# Nanobody substitutions against an Oceanisphaera cupredoxin domain protein

The target is a cupredoxin domain-containing protein from Oceanisphaera.

Target sequence: MNRRWIKILALLMTLVPVMGQAAPVRARLDDNGLQRVKIVAGSYFFQPDHIIVKVGVPVVLEVDTEAGIIPHSLVIWSPRMGIDVNERLATTSIIRFTPRATGQVPFYCEEKLIFFRSHQDRGMTGVLQVVE

Starting nanobody, numbered sequentially along the chain: QVQLQESGGGLVQAGGSLRLSCAVSGITLTPLFMYWYRQAPGKQRELVAIIIDYENAKYADSAKGRFTISRDNTKNTVYLQMDNLKPEDTAVYYCNARLLSSQYWGQGTQVTVSS

Co-folded model of the target and the binder:
Amino acid sequence: MNRRWIKILALLMTLVPVMGQAAPVRARLDDNGLQRVKIVAGSYFFQPDHIIVKVGVPVVLEVDTEAGIIPHSLVIWSPRMGIDVNERLATTSIIRFTPRATGQVPFYCEEKLIFFRSHQDRGMTGVLQVVE
Amino acid sequence: QVQLQESGGGLVQAGGSLRLSCAVSGITLTPLFMYWYRQAPGKQRELVAIIIDYENAKYADSAKGRFTISRDNTKNTVYLQMDNLKPEDTAVYYCNARLLSSQYWGQGTQVTVSS
Repeated sequence: MNRRWIKILALLMTLVPVMGQAAPVRARLDDNGLQRVKIVAGSYFFQPDHIIVKVGVPVVLEVDTEAGIIPHSLVIWSPRMGIDVNERLATTSIIRFTPRATGQVPFYCEEKLIFFRSHQDRGMTGVLQVVE
Repeated sequence: QVQLQESGGGLVQAGGSLRLSCAVSGITLTPLFMYWYRQAPGKQRELVAIIIDYENAKYADSAKGRFTISRDNTKNTVYLQMDNLKPEDTAVYYCNARLLSSQYWGQGTQVTVSS
């Protein structure tokens, strides 16, 4: 029994994918010339947590919260990039901004920044990458 | 492999100061979220300070006005300046970094404040 558990644990360690390497999600350009991304806000995550948008094109984030979730926020703040989002999330929230410079900016839920339960908790954080 | 190494802990008298450092190595992306936590014996680990990006700092109530988190823009190093230390600040201090959906912890540095 112990030898099988040891082998299973070792195999699982070698087969576990690196979760932080999921491909980024690029915003979809709609018929009105807006960059759209749908985001799901759960208790401990945003999905996707790595978003790519083009500079100078208006962005629309559609943020859906999971049912039964206490209110959360979405903060995206970069004066240099012209982004100033600080929104309390509803069941569905529509968030608009137009980035003015390229680079990276974190997005997060302010209420969940300090959350800590286990080494696998992700918090409610992500990265917005603005490209040419 | 991403590694965090704290330093700068030690024994200090109440009212004194310490500066903790957290060096991050083994990364290919700069972490945008860096944290200091602490854990006193018999207590839960608690947040002390957060630095988001390079300048956006947030503090627990127990740290406001006494502690300052900062980072070196040219190095992957985060600092915690602790002033006017109190015996209640005695704890192991841990650095934490978040890289997308992953988080990484240092092993901690002991801070002991004698009365």

All structures and binding effects described here are computed predictions rather than measurements.

## Trial 1: tyrosine 35 to arginine, leucine 100 to asparagine, serine 101 to glycine

Predicted affinity decreases, and the starting nanobody remains the parent sequence. In the parent, CDR3 Leu100 packs against target His50 and Val127, Ser101 hydrogen-bonds to the backbone of target Gly20, and CDR1 Tyr35 grazes target Leu113 and Thr125. The variant cannot be placed reliably, so the effect of adding charge and polarity beside these largely nonpolar residues is unresolved.

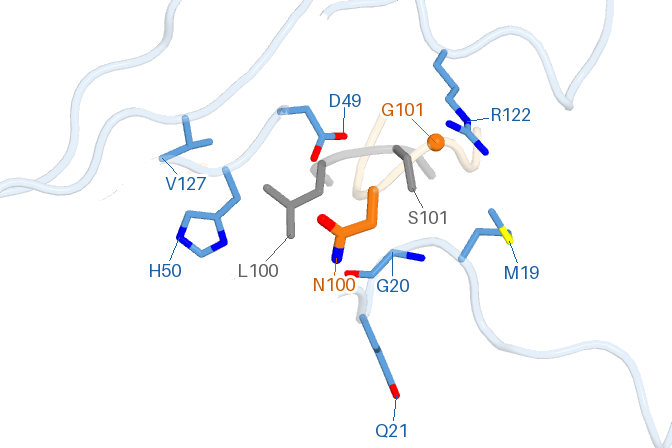
Leucine 100 to asparagine and serine 101 to glycine are overlaid on the parent pose near target Gly20, His50 and Val127, with old side chains gray, new ones orange and target residues blue. Throughout, dashed lines are the polar contacts of just the one model drawn; the text goes by what most predictions agree on, which may be fewer bonds.

## Trial 2: serine 101 to alanine, serine 102 to isoleucine

This CDR3 variant is expected to be a weaker binder and is discarded. Its binding position is uncertain. Alanine lacks the hydroxyl available for Ser101's bond to target Gly20, and isoleucine adds bulk where Ser102 only brushes that glycine; either could contribute.

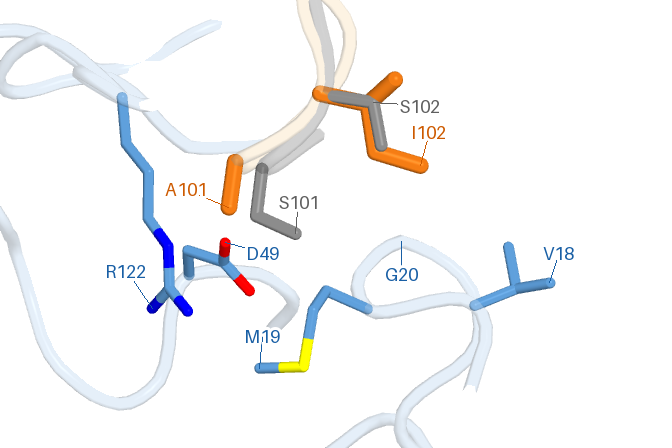
Serine 101 to alanine and serine 102 to isoleucine are overlaid on the parent pose near target Met19 and Gly20.

## Trial 3: tyrosine 35 to methionine, glutamate 55 to lysine, glutamine 103 to asparagine

The modelled interface improves, and this variant becomes the parent sequence. The pose shifts, bringing the flexible, nonpolar Met35 and binder Ile50 against target Phe116, whose backbone bonds to framework Tyr37. In CDR2, Lys55 and Asp53 now lie against target Trp77.

The shorter Asn103 gives up glutamine's hydrogen bonds to the backbone of target His119 and Asp121, and binder Ser101 loses its bond to target Gly20. New packing on aromatic residues may outweigh these losses.

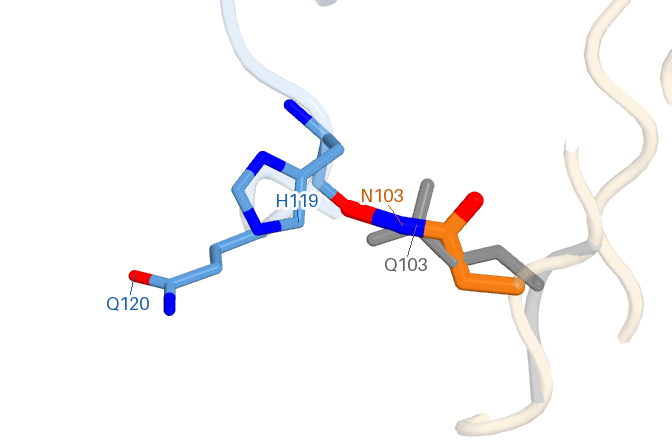
Glutamine 103 to asparagine is shown near target His119 and Gln120, with the old binder overlaid on the new pose.

## Trial 4: phenylalanine 33 to valine, asparagine 56 to phenylalanine

Predicted affinity falls sharply, so the parent is kept. CDR1 Phe33 covers Pro106, Tyr108 and Thr125 on the target's strands, a surface that valine may be too small to span. Phe56 also puts a ring where CDR2 asparagine sits lightly beside target Trp77 and Tyr108. No dependable pose emerges to separate these explanations.

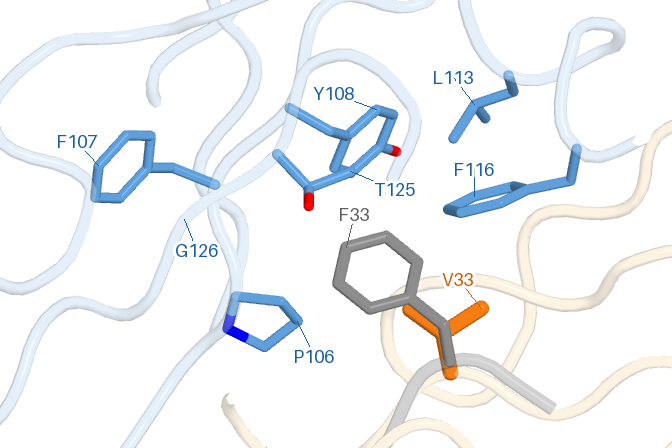
Phenylalanine 33 to valine is overlaid on the parent pose near target Pro106, Tyr108 and Thr125.

## Trial 5: aspartate 53 to asparagine, tyrosine 59 to phenylalanine, arginine 98 to phenylalanine

The variant is expected to be a much weaker binder and is dropped. In the parent, Asp53 rests on target Trp77 and CDR3 Arg98 on target Phe116, while CDR2 Tyr59 has no persistent contact. The substitutions remove two charges and a hydroxyl, but without a reliable pose the cause is unclear.

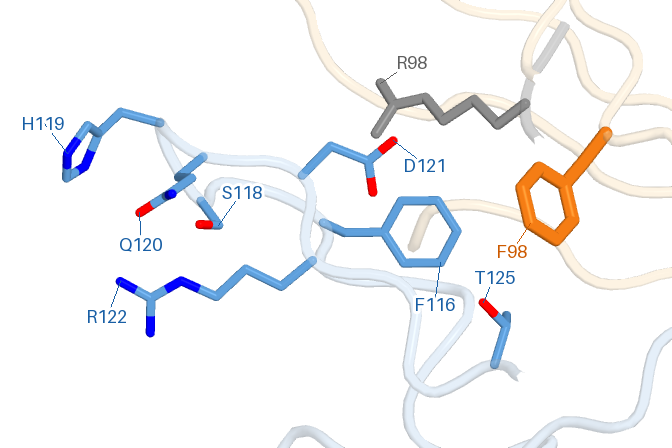
Arginine 98 to phenylalanine is shown near target Phe116 and Arg122.

## Trial 6: leucine 32 to phenylalanine, aspartate 53 to asparagine, arginine 98 to phenylalanine

Predicted affinity increases, giving a new parent sequence. Phe98 packs against target Arg122, plausibly a better partner for an aromatic ring than for another arginine. Binder Asn96 and Asn103 gain hydrogen bonds to Arg122, and Asn53 stays on target Trp77.

This variant differs from that of trial 5 only in having Phe32 and keeping Tyr59. CDR1 position 32 makes no steady contact before or after, and Tyr59 made none in trial 5's parent, so direct contacts do not explain the opposite outcomes.

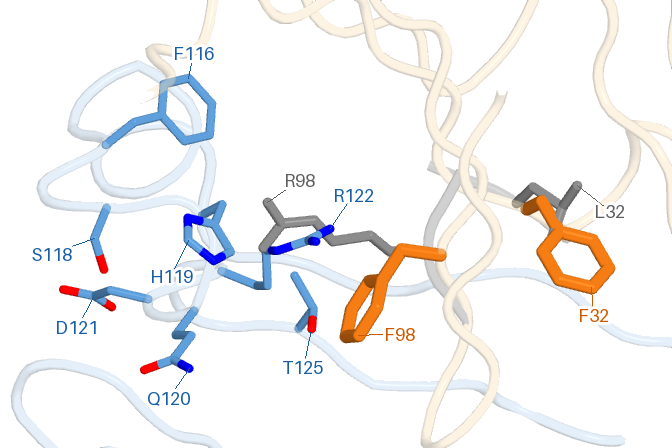
Arginine 98 to phenylalanine and leucine 32 to phenylalanine are shown with target Phe116 and Arg122.

## Trial 7: methionine 35 to tryptophan, lysine 55 to tryptophan

The modelled interface deteriorates greatly, and neither substitution is retained. Parent Met35 just reaches target Arg122, and Lys55 lies on target Trp77. Rigid indole rings may fit poorly in place of these flexible chains, although the variant's placement is too uncertain to show this.

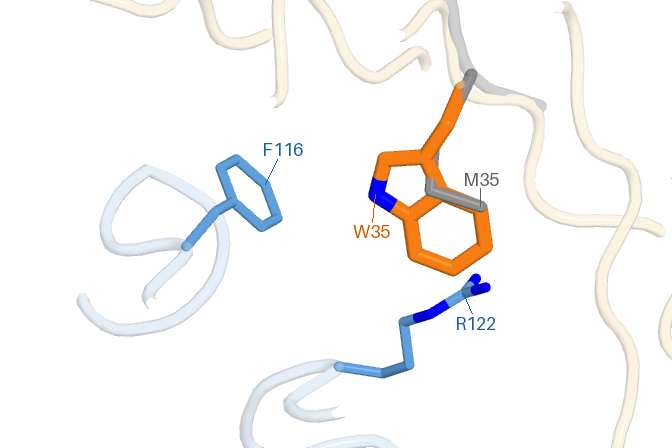
Methionine 35 to tryptophan is overlaid on the parent pose near target Phe116 and Arg122.

## Trial 8: phenylalanine 33 to isoleucine, asparagine 53 to tryptophan, asparagine 103 to glutamine

A large decrease in predicted affinity leaves the parent in place. Isoleucine keeps position 33 hydrophobic but removes the flat ring covering target Pro106, Tyr108 and Thr125. Trp53 adds bulk beside target Trp77, and Gln103 lengthens a side chain that bonded to target Arg122. With no credible pose, any of these could be responsible.

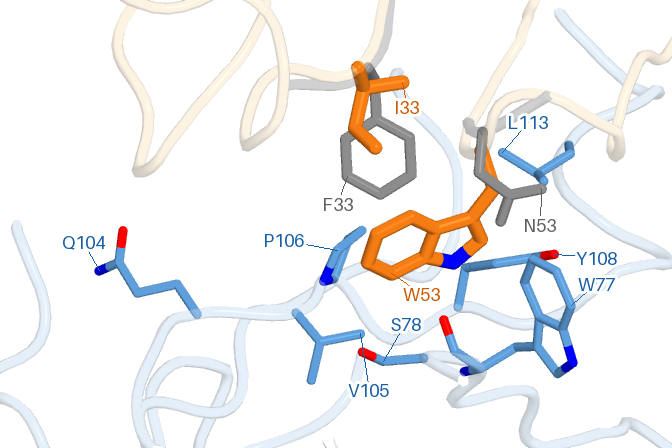
Phenylalanine 33 to isoleucine and asparagine 53 to tryptophan are overlaid on the parent pose near target Trp77, Pro106 and Tyr108.

## Trial 9: leucine 100 to asparagine, asparagine 103 to glutamate

This CDR3 variant is expected to be a stronger binder and becomes the parent sequence. Glu103 replaces a hydrogen bond to target Arg122 with a salt bridge to the helical Arg117. Asn100 trades packing on target Asp49, His50 and Val127 for a bond to the Asp49 backbone.

Binder Met35 and Tyr37 also engage Arg117, while binder Leu47 and Ile50 leave target Phe116. Charge pairing with Arg117 is a plausible source of the gain, though it is not tested alone.

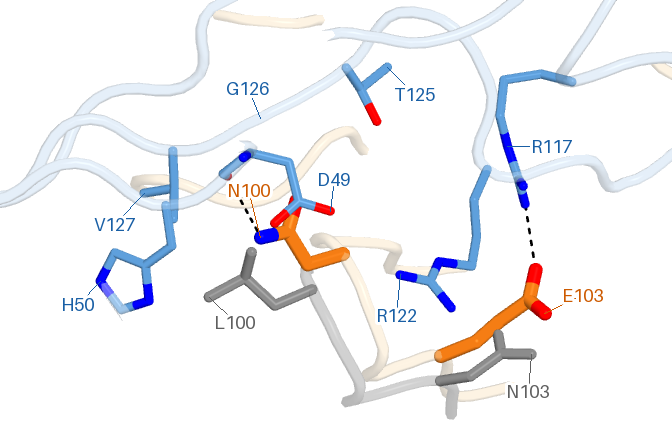
Leucine 100 to asparagine and asparagine 103 to glutamate are shown near target Asp49, His50 and Arg117.

## Trial 10: proline 31 to aspartate, asparagine 53 to glutamine, phenylalanine 98 to threonine

The modelled interface deteriorates, and the parent stands. The pose shifts: CDR1 position 31 moves from target Gln104 to Pro106, and Gln53 adds a bond to the backbone of target Trp77. The small Thr98 contacts target Phe116 and His119, whereas phenylalanine packed on Arg117 and Arg122. Binder Met35 and Leu47 also lose Arg117, suggesting that the new contacts do not compensate for releasing the arginines.

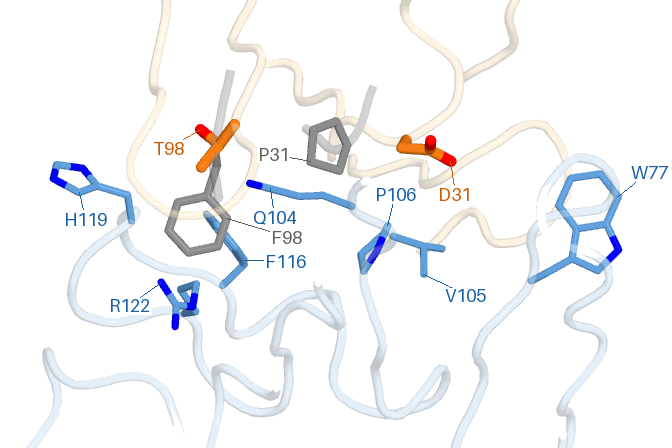
Phenylalanine 98 to threonine and proline 31 to aspartate are shown near target Gln104, Pro106, Phe116 and Arg122.

## Trial 11: isoleucine 50 to phenylalanine, tyrosine 54 to leucine, phenylalanine 98 to lysine

Predicted affinity drops steeply, and the variant, which has no well-defined pose, is set aside. Lys98 would put a positive charge where phenylalanine meets target Arg117 and Arg122. In CDR2, Phe50 may crowd the site that isoleucine fills against target Leu113, Ile114 and Arg117, and Leu54 removes a ring from target Trp77.

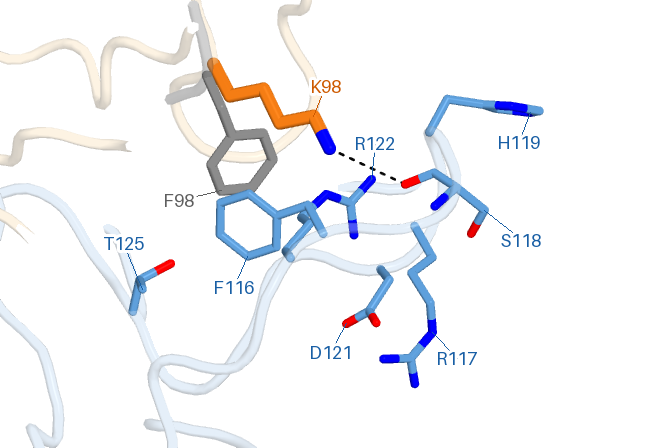
Phenylalanine 98 to lysine is shown near target Arg117 and Arg122.

## Trial 12: asparagine 53 to isoleucine, lysine 55 to glutamate, asparagine 100 to leucine

The modelled interface improves, and the variant is carried forward as the parent sequence. Ile53 keeps the contact with target Trp77, now through a nonpolar side chain. The restored Leu100 exchanges a backbone hydrogen bond for packing on target Asp49, His50, Gly126 and Val127. Glu55, also a reversion, leaves Trp77, while binder Tyr54 gains target Pro79. Better hydrophobic coverage may explain the result.

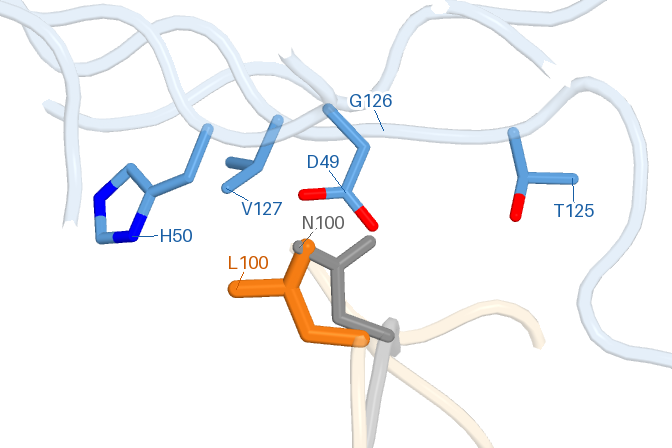
Asparagine 100 to leucine is shown near target Asp49, His50 and Val127.

## Trial 13: phenylalanine 33 to asparagine, leucine 99 to phenylalanine, serine 101 to arginine

The variant is expected to be a far weaker binder and is not kept. Its pose is unresolved. A small amide seems a poor replacement for Phe33 against target Pro106, Tyr108, Leu113 and Thr125. In CDR3, Phe99 enlarges a residue packed on target Val127, and Arg101 could bring like charge near target Arg122.

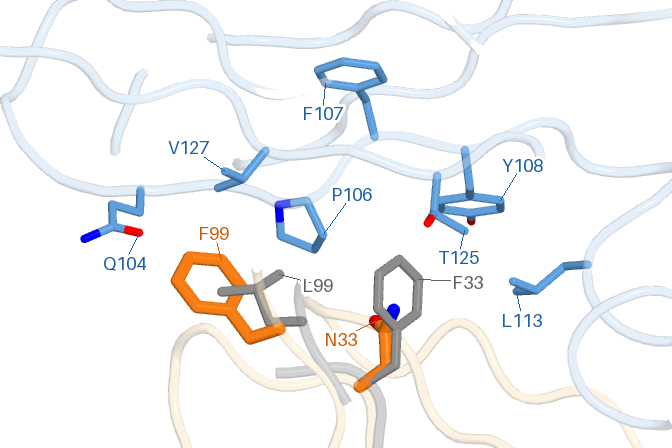
Phenylalanine 33 to asparagine and leucine 99 to phenylalanine are overlaid on the parent pose near target Pro106, Tyr108 and Val127.

## Trial 14: threonine 30 to asparagine, lysine 58 to methionine, asparagine 96 to aspartate

Predicted affinity decreases greatly, so the parent is unchanged. CDR2 Met58 packs on target Leu113 but cannot keep lysine's salt bridge to Glu110. CDR3 Asp96 pairs with target Arg122, whereas asparagine bonded to Arg117, and binder Met35 and Tyr37 also lose Arg117. CDR1 position 30 still only skims target Gln104. The new salt bridge apparently does not offset the losses at Glu110 and Arg117.

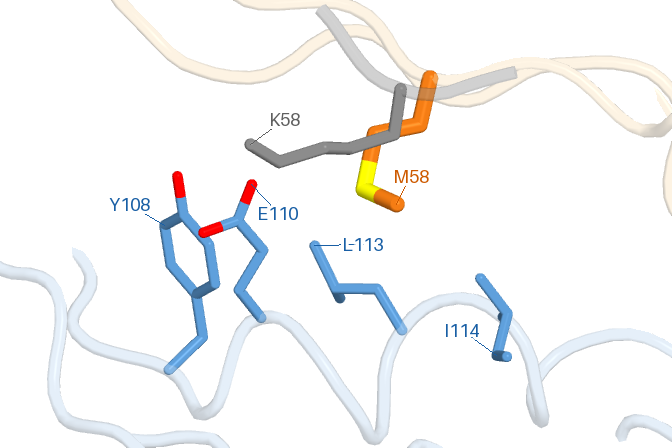
Lysine 58 to methionine is shown near target Glu110, Leu113 and Ile114.

## Trial 15: phenylalanine 33 to leucine, tyrosine 54 to alanine, glutamate 103 to glycine

The modelled interface deteriorates severely, and the parent is retained. In a shifted pose, Leu33 keeps only target Pro106 from phenylalanine's patch. Ala54 loses tyrosine's packing on target Trp77 and Pro79 and its bond to the Arg80 backbone. Gly103 forfeits the salt bridge to target Arg117. Each smaller residue sheds contacts, so the loss cannot be assigned to one.

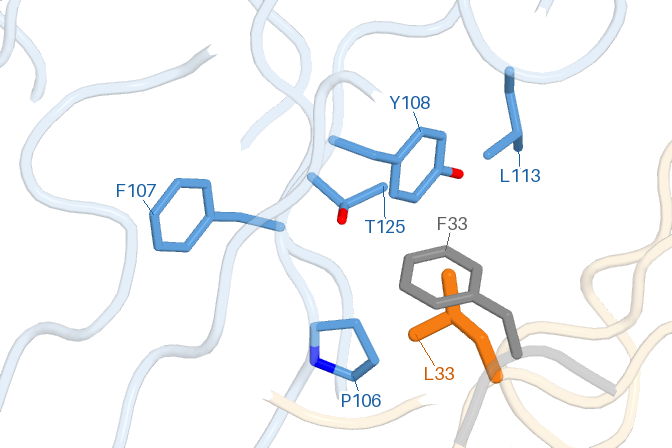
Phenylalanine 33 to leucine is shown near target Pro106, Tyr108, Leu113 and Thr125.

## Trial 16: lysine 58 to glycine, phenylalanine 98 to tryptophan, serine 101 to tyrosine

Much weaker binding is predicted, and these substitutions are discarded. Gly58 removes the side chain that pairs with target Glu110 and packs on Ile114. Trp98 and Tyr101 add bulk near target Arg122, but the variant cannot be positioned well enough to judge crowding.

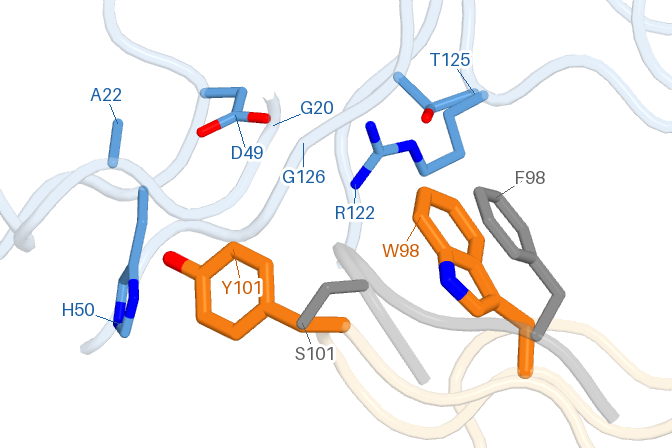
Serine 101 to tyrosine and phenylalanine 98 to tryptophan are overlaid on the parent pose near target Asp49, Arg122 and Thr125.

## Trial 17: isoleucine 53 to tyrosine, asparagine 56 to serine, phenylalanine 98 to tryptophan

Predicted affinity falls by a wide margin, and the parent is kept. Tyr53 leaves target Trp77 for Ser78, Val105 and Pro106, and the shorter Ser56 loses asparagine's hydrogen bond to target Tyr108. Trp98 keeps phenylalanine's partners, target Arg117, Arg122 and Thr125. The contacts therefore point toward the CDR2 substitutions, without clearing Trp98.

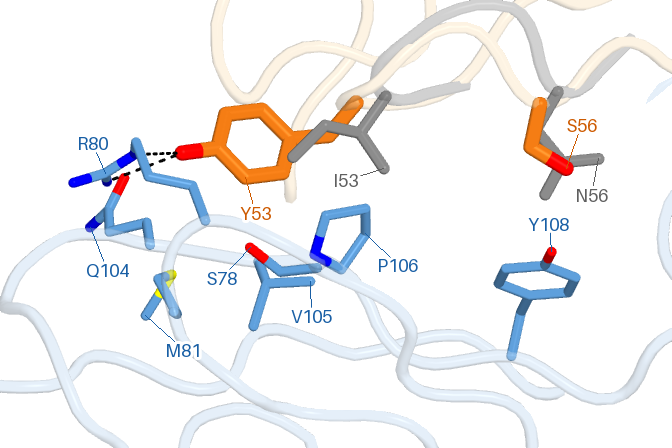
Isoleucine 53 to tyrosine and asparagine 56 to serine are shown near target Ser78, Pro106 and Tyr108.

## The resulting design

The best design comes from trial 12. Its interface is modelled with confidence, and it is expected to be a much stronger binder than the starting nanobody, from which it differs at Phe32, Met35, Ile53, Phe98 and Glu103.

Final sequence: QVQLQESGGGLVQAGGSLRLSCAVSGITLTPFFMMWYRQAPGKQRELVAIIIIYENAKYADSAKGRFTISRDNTKNTVYLQMDNLKPEDTAVYYCNAFLLSSEYWGQGTQVTVSS

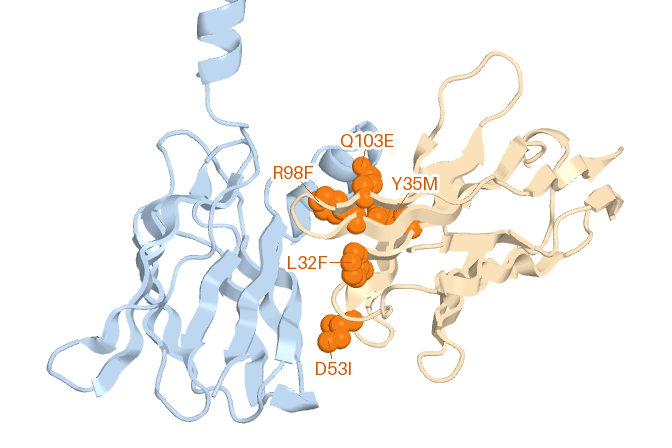
The final complex is shown with the target pale blue, the binder pale orange and side chains that differ from the start as orange spheres.

## What the predictions favor

Because substitutions are tested in groups, these preferences are inferences. The predictions favor hydrophobic coverage of the target's strands and adjoining helix: binder Phe33 and Ile52 on Pro106, Tyr108 and Leu113, Ile50 on Leu113 and Ile114, and Leu99 and Leu100 on Val127. Around target Trp77, they favor a compact residue at binder position 53, such as isoleucine, and tyrosine at 54.

Target Arg117 suits a mixed set of partners: Glu103 for charge, Asn96 and Tyr37 for hydrogen bonds, and Met35 and Phe98 for packing, with Phe98 also reaching target Arg122. Binder Lys58 complements target Glu110, and Asn56 bonds to target Tyr108.

Every variant that replaces Phe33, Tyr54, Asn56 or Lys58 is predicted to bind far more weakly. The predictions also disfavor variants with large aromatic rings at position 53, tryptophan or lysine in place of Phe98, or poses that give up the contacts around target Arg117.